The target is the Defence against restriction A N-terminal domain-containing protein.

Target sequence: MSNPKTYVLLSFDELNEKGLAKLKKAIATSGFEVAKITAAGAARKKDGVLTKTFSLTGMDEQVMTVQVNDSGDISGLKLNGKNVPFTHVTTIPDLGRQLAALFKKGSTAFQKALARKMARAAASKDDSPQPKRGVKSSVQMLAEVRQQRDAYKAGIEETQKKADQLTRDADTAQKNADSLQTELNQEQAITRQLKEQIAQLEEAA

Starting minibinder sequence: NFPKDYKLALRQGEDLLVAKIRVKLALKLLVVFGGESFKDRKRLEKSFKRNVKDFNRADAKLEKTINQLEEDIKEEEAENS

All structures, gains, losses and neutral effects described here are computed, not measured.

## Trial 1: Positions 14, 27 and 54

What do the binder substitutions Glu14 to Ile, Leu27 to Tyr and Asp54 to Lys do to the strength of the complex?

Prediction: Nothing notable. The starting design remains the reference, the best design so far, on which each trial builds.

Ile14 gives up a salt bridge to target Arg116, while Tyr27 covers target Thr159, Lys162 and Ala163 just as leucine does. Position 54 makes no lasting contact either way. The salt bridge may be dispensable.

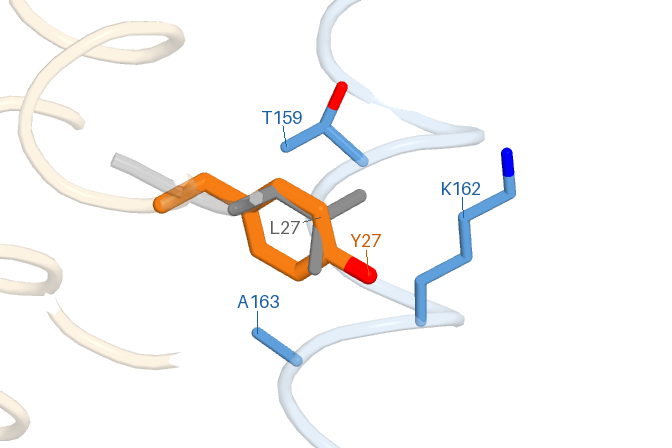
Leu27 to Tyr, with the old side chain gray, the new one orange, and target Thr159, Lys162 and Ala163 blue. These views use one predicted model apiece and draw its polar contacts as dashes; the discussion ignores those that don't recur across predictions.

## Trial 2: Position 29

Does Leu29 to Ile weaken the interaction?

Prediction: No, it tightens, and this variant becomes the reference.

Both isomers rest against target Glu33 and Met59, but nearby contacts improve. Binder Leu25 now reaches Met59, Lys28 hydrogen-bonds to that residue's backbone, and Arg22 hydrogen-bonds to target Gln111. Isoleucine branches closer to the backbone, which may help the first helix settle.

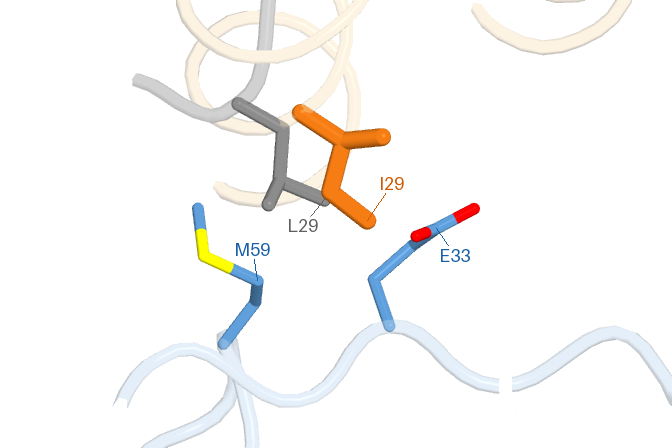
Leu29 to Ile beside target Glu33 and Met59.

## Trial 3: Positions 14 and 33

Does the binder gain or lose affinity with Glu14 to Leu and Phe33 to Lys?

Prediction: Neither; affinity is about the same, and the reference stays.

Leu14 trades the salt bridge with target Arg116 for packing against Ala115 and Arg116. Lys33 leaves target Met59, pairs with Glu33 and hydrogen-bonds to the Val34 backbone, but also approaches the target's positive Lys24. These gains and costs may cancel.

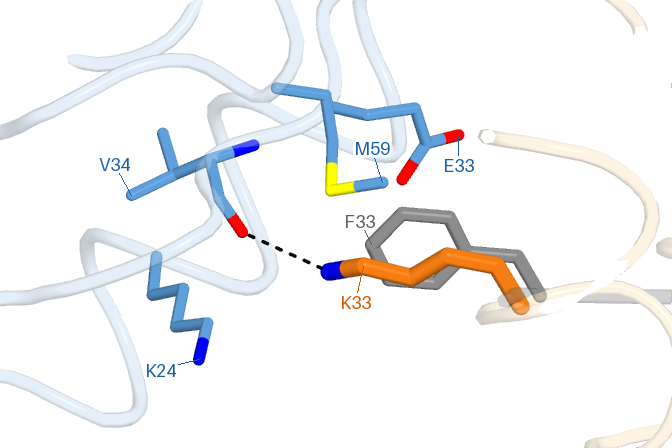
Phe33 to Lys among target Lys24, Glu33, Val34 and Met59.

## Trial 4: Positions 21 and 25

How do Ile21 to Val and Leu25 to Phe affect affinity?

Prediction: Affinity decreases, so neither is kept.

Ile21 nestles against target Leu114, Ala115 and Met118, a patch the shorter valine only grazes. Phe25 lies against target Asp60 and Glu61 instead of Met59 and Asp60, and binder Lys28 loses its hydrogen bond. Poorer packing at either position could be responsible.

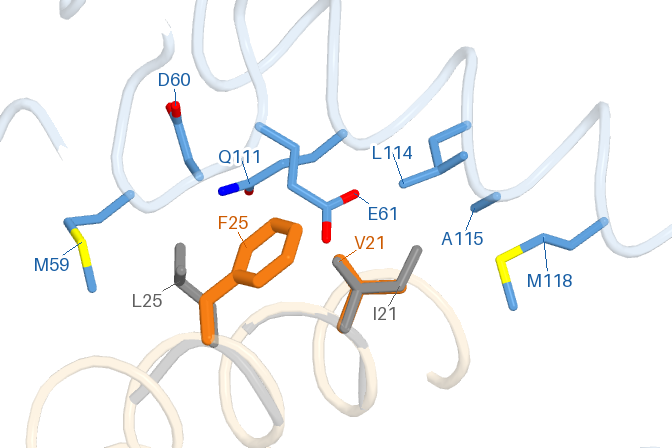
Leu25 to Phe and Ile21 to Val, with target Met59, Asp60, Glu61, Leu114, Ala115 and Met118.

## Trial 5: Positions 33 and 48

Would Phe33 to Lys and Phe48 to Thr compromise the binder's hold?

Prediction: Unlikely; the hold probably tightens. Both substitutions join the reference.

Lys33 again swaps contact with target Met59 for a salt bridge to Glu33. Thr48 merely brushes target Ala163, where phenylalanine covers Thr159, Gln160 and Ala163. Binder Tyr6 and Ala9 gain contacts, but they also do so in the neutral trial 3, so the contacts do not fully explain the improvement.

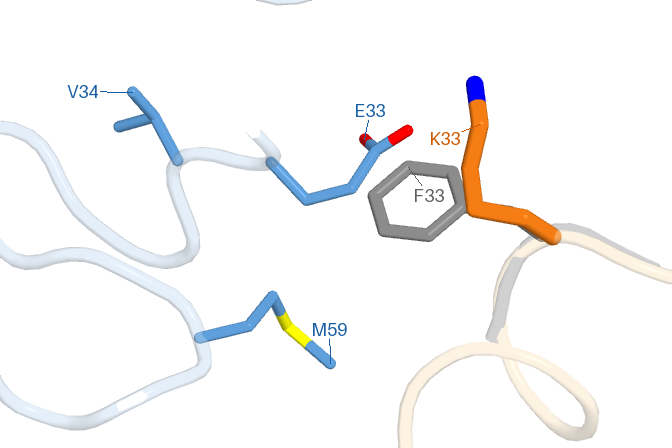
Phe33 to Lys with target Glu33, Val34 and Met59.

## Trial 6: Positions 25 and 29

I need a binder at least as good as the reference. Does Leu25 to Lys with Ile29 to Glu clear that bar?

Prediction: No, it falls far short and is set aside.

Both original residues lean on target Met59. Lys25 only skims target Glu61, and Glu29 finds no stable partner. Charged side chains probably suit this methionine poorly, and target Glu33 may repel the new glutamate.

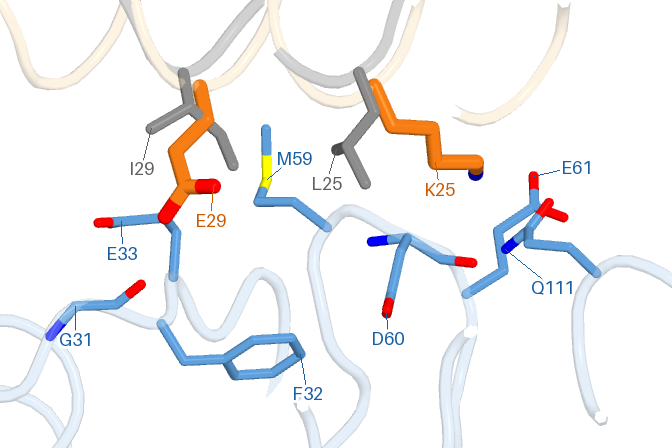
Leu25 to Lys and Ile29 to Glu near target Glu33, Met59, Asp60 and Glu61.

## Trial 7: Positions 18, 20 and 33

What do Val18 to Asn, Lys20 to Tyr and Lys33 to His do to the complex?

Prediction: They weaken it greatly, and the reference stands.

In the reference, Val18 touches target Gln111 and Lys112, Lys20 hydrogen-bonds to the target backbone around Tyr152, and Lys33 pairs with target Glu33. The variant cannot be placed reliably on the target, so which of these contacts suffer is unknown.

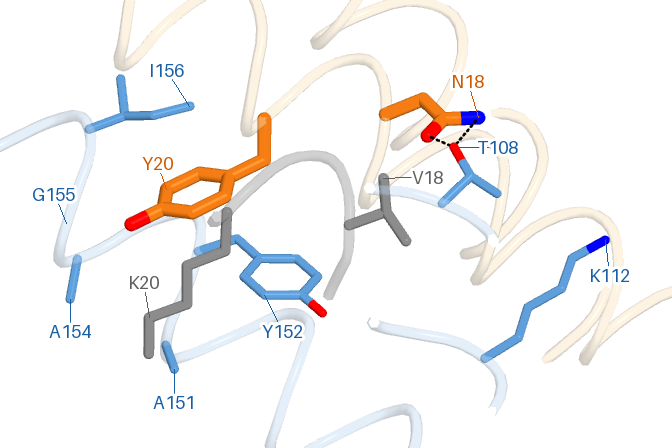
Lys20 to Tyr and Val18 to Asn, with target Lys112, Tyr152 and Ile156.

## Trial 8: Position 30

Does Leu30 to Arg weaken the interaction?

Prediction: Yes, severely. Leucine stays.

Leu30 makes a hydrophobic contact with target Leu166, whereas the arginine variant has no dependable modelled position. With only one substitution, the loss traces to this site, plausibly because a long, charged side chain is costly to bury against leucine.

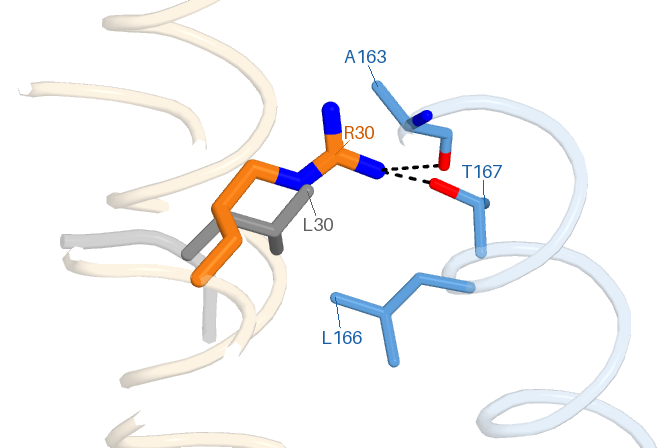
Leu30 to Arg with target Ala163, Leu166 and Thr167.

## Trial 9: Positions 6, 25 and 41

Is affinity gained or lost with Tyr6 to Asn, Leu25 to Gln and Arg41 to Leu?

Prediction: Much is lost, and none is carried forward.

In the reference, Tyr6 lies on target Met141 and Val145 and hydrogen-bonds to Glu144. Leu25 meets target Met59 and Asp60, and Arg41 meets target Ala170. Polar replacements at 6 and 25 may sacrifice useful packing, but the variant's placement is too uncertain to tell.

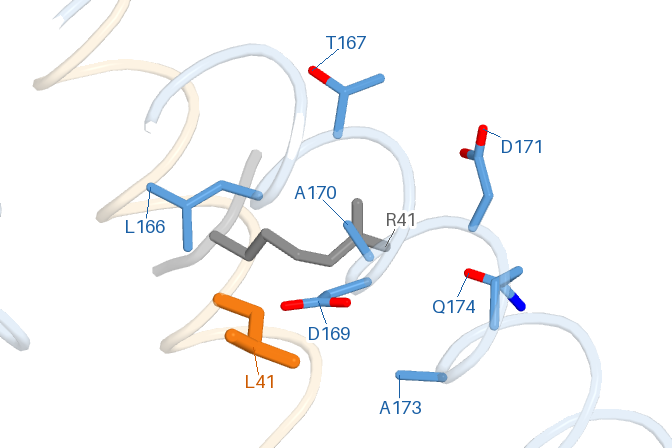
Arg41 to Leu with target Ala170, Asp171 and Gln174.

## Trial 10: Position 9

What is the effect of Ala9 to Leu on affinity?

Prediction: Affinity decreases, so alanine remains.

Alanine touches only target Val145, while leucine also reaches Met141 and Leu142. However, binder Tyr6 loses its contact with Val145 and its hydrogen bond to target Glu144. The larger side chain appears to gain its contacts by crowding a neighbor.

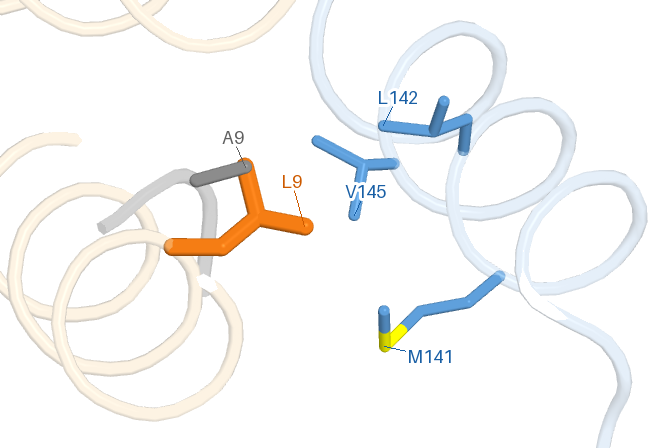
Ala9 to Leu beside target Met141, Leu142 and Val145.

## Trial 11: Position 17

Is Leu17 to Arg likely to compromise the hold on the target?

Prediction: Yes, badly. The reference is unchanged.

Leu17 sits among target Ala115, Met118 and Tyr152. Arginine hydrogen-bonds to target Gln111 but leaves Met118, and binder Val18 comes away from target Lys112. A new hydrogen bond probably cannot pay for putting a charge in such hydrophobic surroundings.

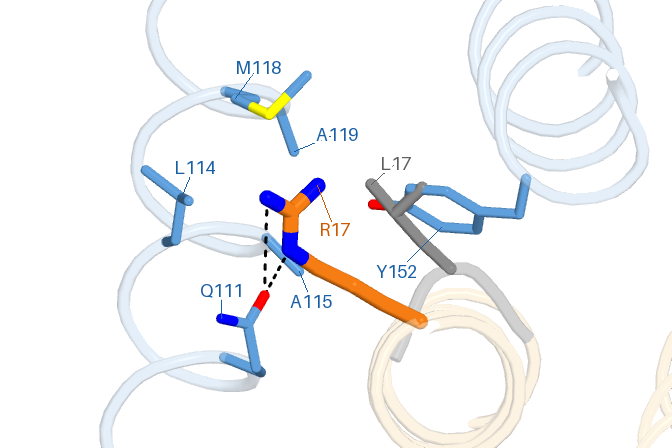
Leu17 to Arg among target Gln111, Leu114, Ala115, Met118 and Tyr152.

## Trial 12: Positions 2 and 16

Does a binder with Phe2 to Tyr and Leu16 to Tyr at least match the reference?

Prediction: No, it falls far below, and both are dropped.

In the binder's opening loop, Tyr2 keeps target Ser138 but loses Met141. Position 16 shifts from target Arg149 and Tyr152 to Tyr152 and Lys153, hydrogen-bonding to the latter's backbone. The distant salt bridge from binder Lys42 to target Asp171 also breaks, suggesting a wider disturbance.

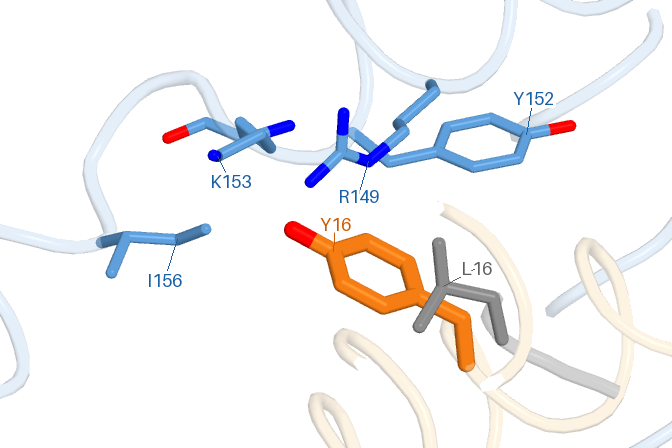
Leu16 to Tyr with target Arg149, Tyr152 and Lys153.

## Trial 13: Position 59

What does Asp59 to Phe do to the strength of the complex?

Prediction: It weakens it, so aspartate is retained.

Asp59, on the binder's second helix, forms salt bridges with target Arg149 and Lys153. Phenylalanine lies against both but cannot balance their charge, which likely explains the loss.

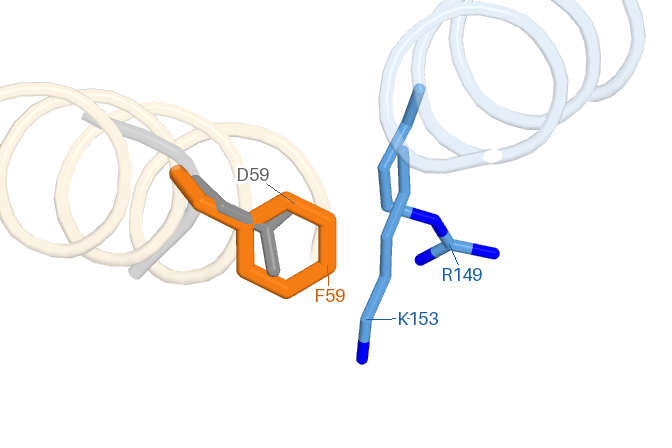
Asp59 to Phe beside target Arg149 and Lys153.

## Trial 14: Positions 14, 24 and 27

Do Glu14 to Ile, Lys24 to Glu and Leu27 to Phe in the binder weaken the interaction?

Prediction: No, it tightens, and all three enter the reference.

Ile14 exchanges the salt bridge to target Arg116 for packing against Ala115 and Arg116. Glu24 hydrogen-bonds to target Thr159, where lysine has no lasting partner, and Phe27 keeps leucine's contacts. Ile14 and an aromatic residue at 27 also appear in the neutral trial 1, making Glu24 a tempting explanation, but no variant isolates it.

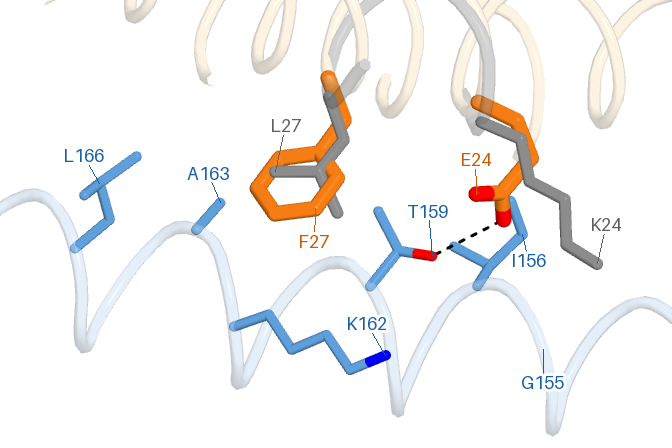
Leu27 to Phe and Lys24 to Glu, with target Thr159, Lys162 and Ala163.

## Trial 15: Positions 29, 66 and 69

Does the variant with Ile29 to Trp, Ile66 to Val and Leu69 to Phe gain or lose affinity?

Prediction: It loses a great deal and is not kept.

Trp29 trades target Glu33 for Ala35 and still touches Met59, which binder Leu25 no longer reaches. Val66 loses target Val145, while Phe69 spreads from target Leu142 onto Ser138 and Met141. Excess bulk at 29 or 69, or too little at 66, could each contribute.

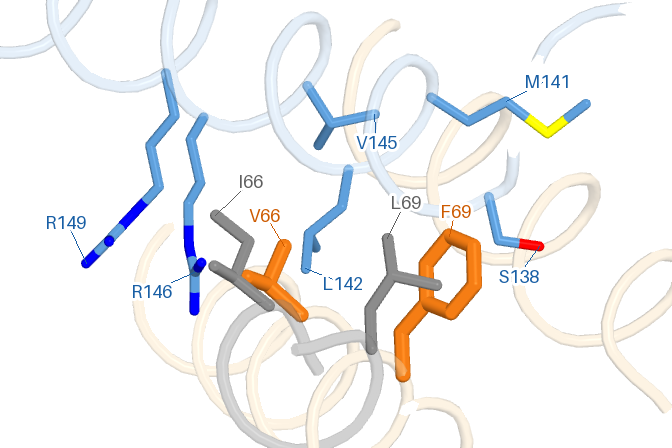
Ile66 to Val and Leu69 to Phe, with target Ser138, Met141, Leu142, Val145 and Arg146.

## Trial 16: Positions 16, 22 and 38

How does affinity respond to Leu16 to Asp, Arg22 to Lys and Phe38 to Gly?

Prediction: It drops sharply, and the reference holds.

No trustworthy bound arrangement emerges, so explanations are tentative. Aspartate may forfeit Leu16's packing against target Arg149 and Tyr152, and lysine may miss Arg22's hydrogen bonds to target Thr108 and Gln111. Phe38 hardly meets the target, but glycine could destabilize the binder's second helix.

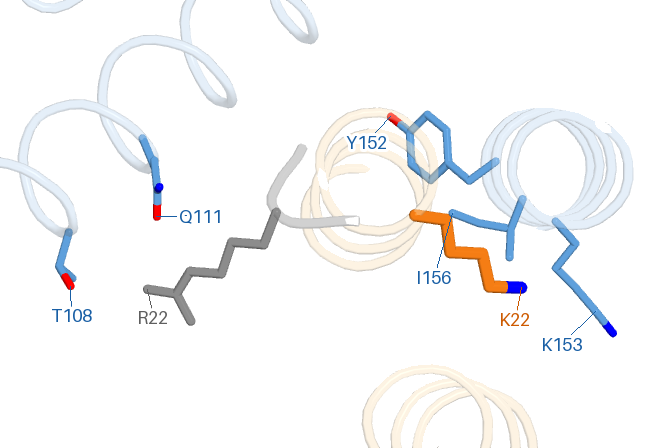
Arg22 to Lys near target Thr108 and Gln111, with the variant overlaid on the reference's pose.

## Trial 17: Positions 45 and 59

Would Glu45 to His and Asp59 to Gln loosen the binder's hold?

Prediction: Yes, probably. Neither is adopted.

His45 replaces a hydrogen bond to target Thr167 with one to Asp164. Gln59 still touches target Lys153 but loses the salt bridges to it and Arg149. This echoes trial 13 and points to the missing charge, though histidine may share the blame.

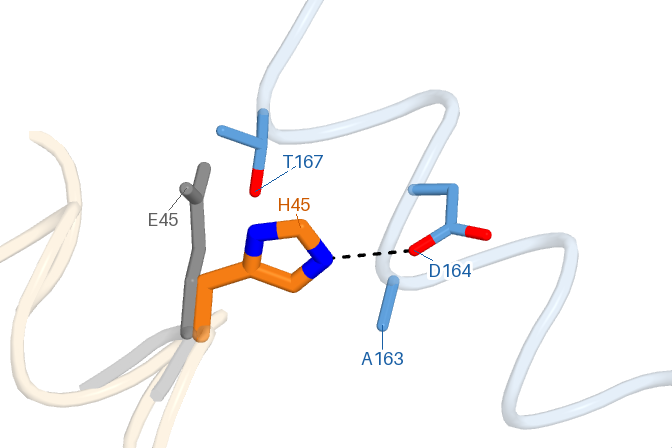
Glu45 to His with target Ala163, Asp164 and Thr167.

## The resulting design

The best design overall comes from trial 14 and is predicted to bind far better than the start. It carries Glu14 to Ile, Lys24 to Glu, Leu27 to Phe, Leu29 to Ile, Phe33 to Lys and Phe48 to Thr.

Final sequence: NFPKDYKLALRQGIDLLVAKIRVELAFKILVVKGGESFKDRKRLEKSTKRNVKDFNRADAKLEKTINQLEEDIKEEEAENS

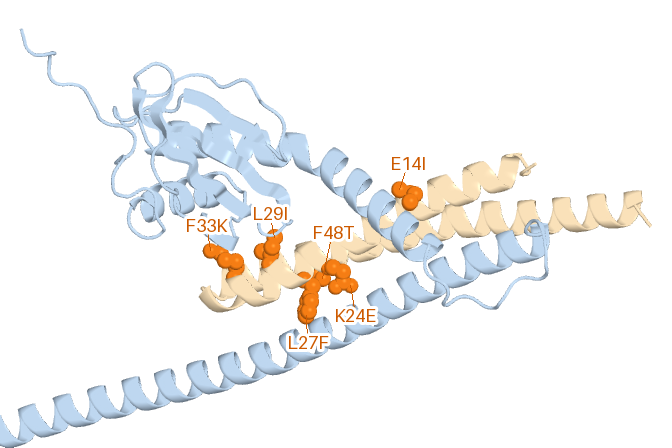
The final complex, with the target pale blue, the binder pale orange and side chains that differ from the start as orange spheres.

## What this target wants

The predictions favor a closely fitted hydrophobic face on the binder's first helix. Single substitutions give the clearest evidence: Leu17 against target Ala115, Met118 and Tyr152, Ile29 against target Met59, Leu30 against target Leu166, and a small Ala9 beside target Val145. Combined substitutions suggest, less firmly, keeping binder Tyr6, Leu16, Ile21 and Leu25, plus Ile66 on the second helix.

Charge is favored where it has a partner, most clearly at binder Asp59, facing target Arg149 and Lys153. Binder Lys33 near target Glu33 and binder Glu24 near target Thr159 belong to improved combinations, as do Ile14, Phe27 and Thr48, though none is tested alone.

The predictions argue against arginine at binder positions 17 and 30, extra bulk at 9, a neutral residue at 59 and, more tentatively, polar replacements at 25 and 29. They also caution against adding contacts at the expense of a neighbor's fit.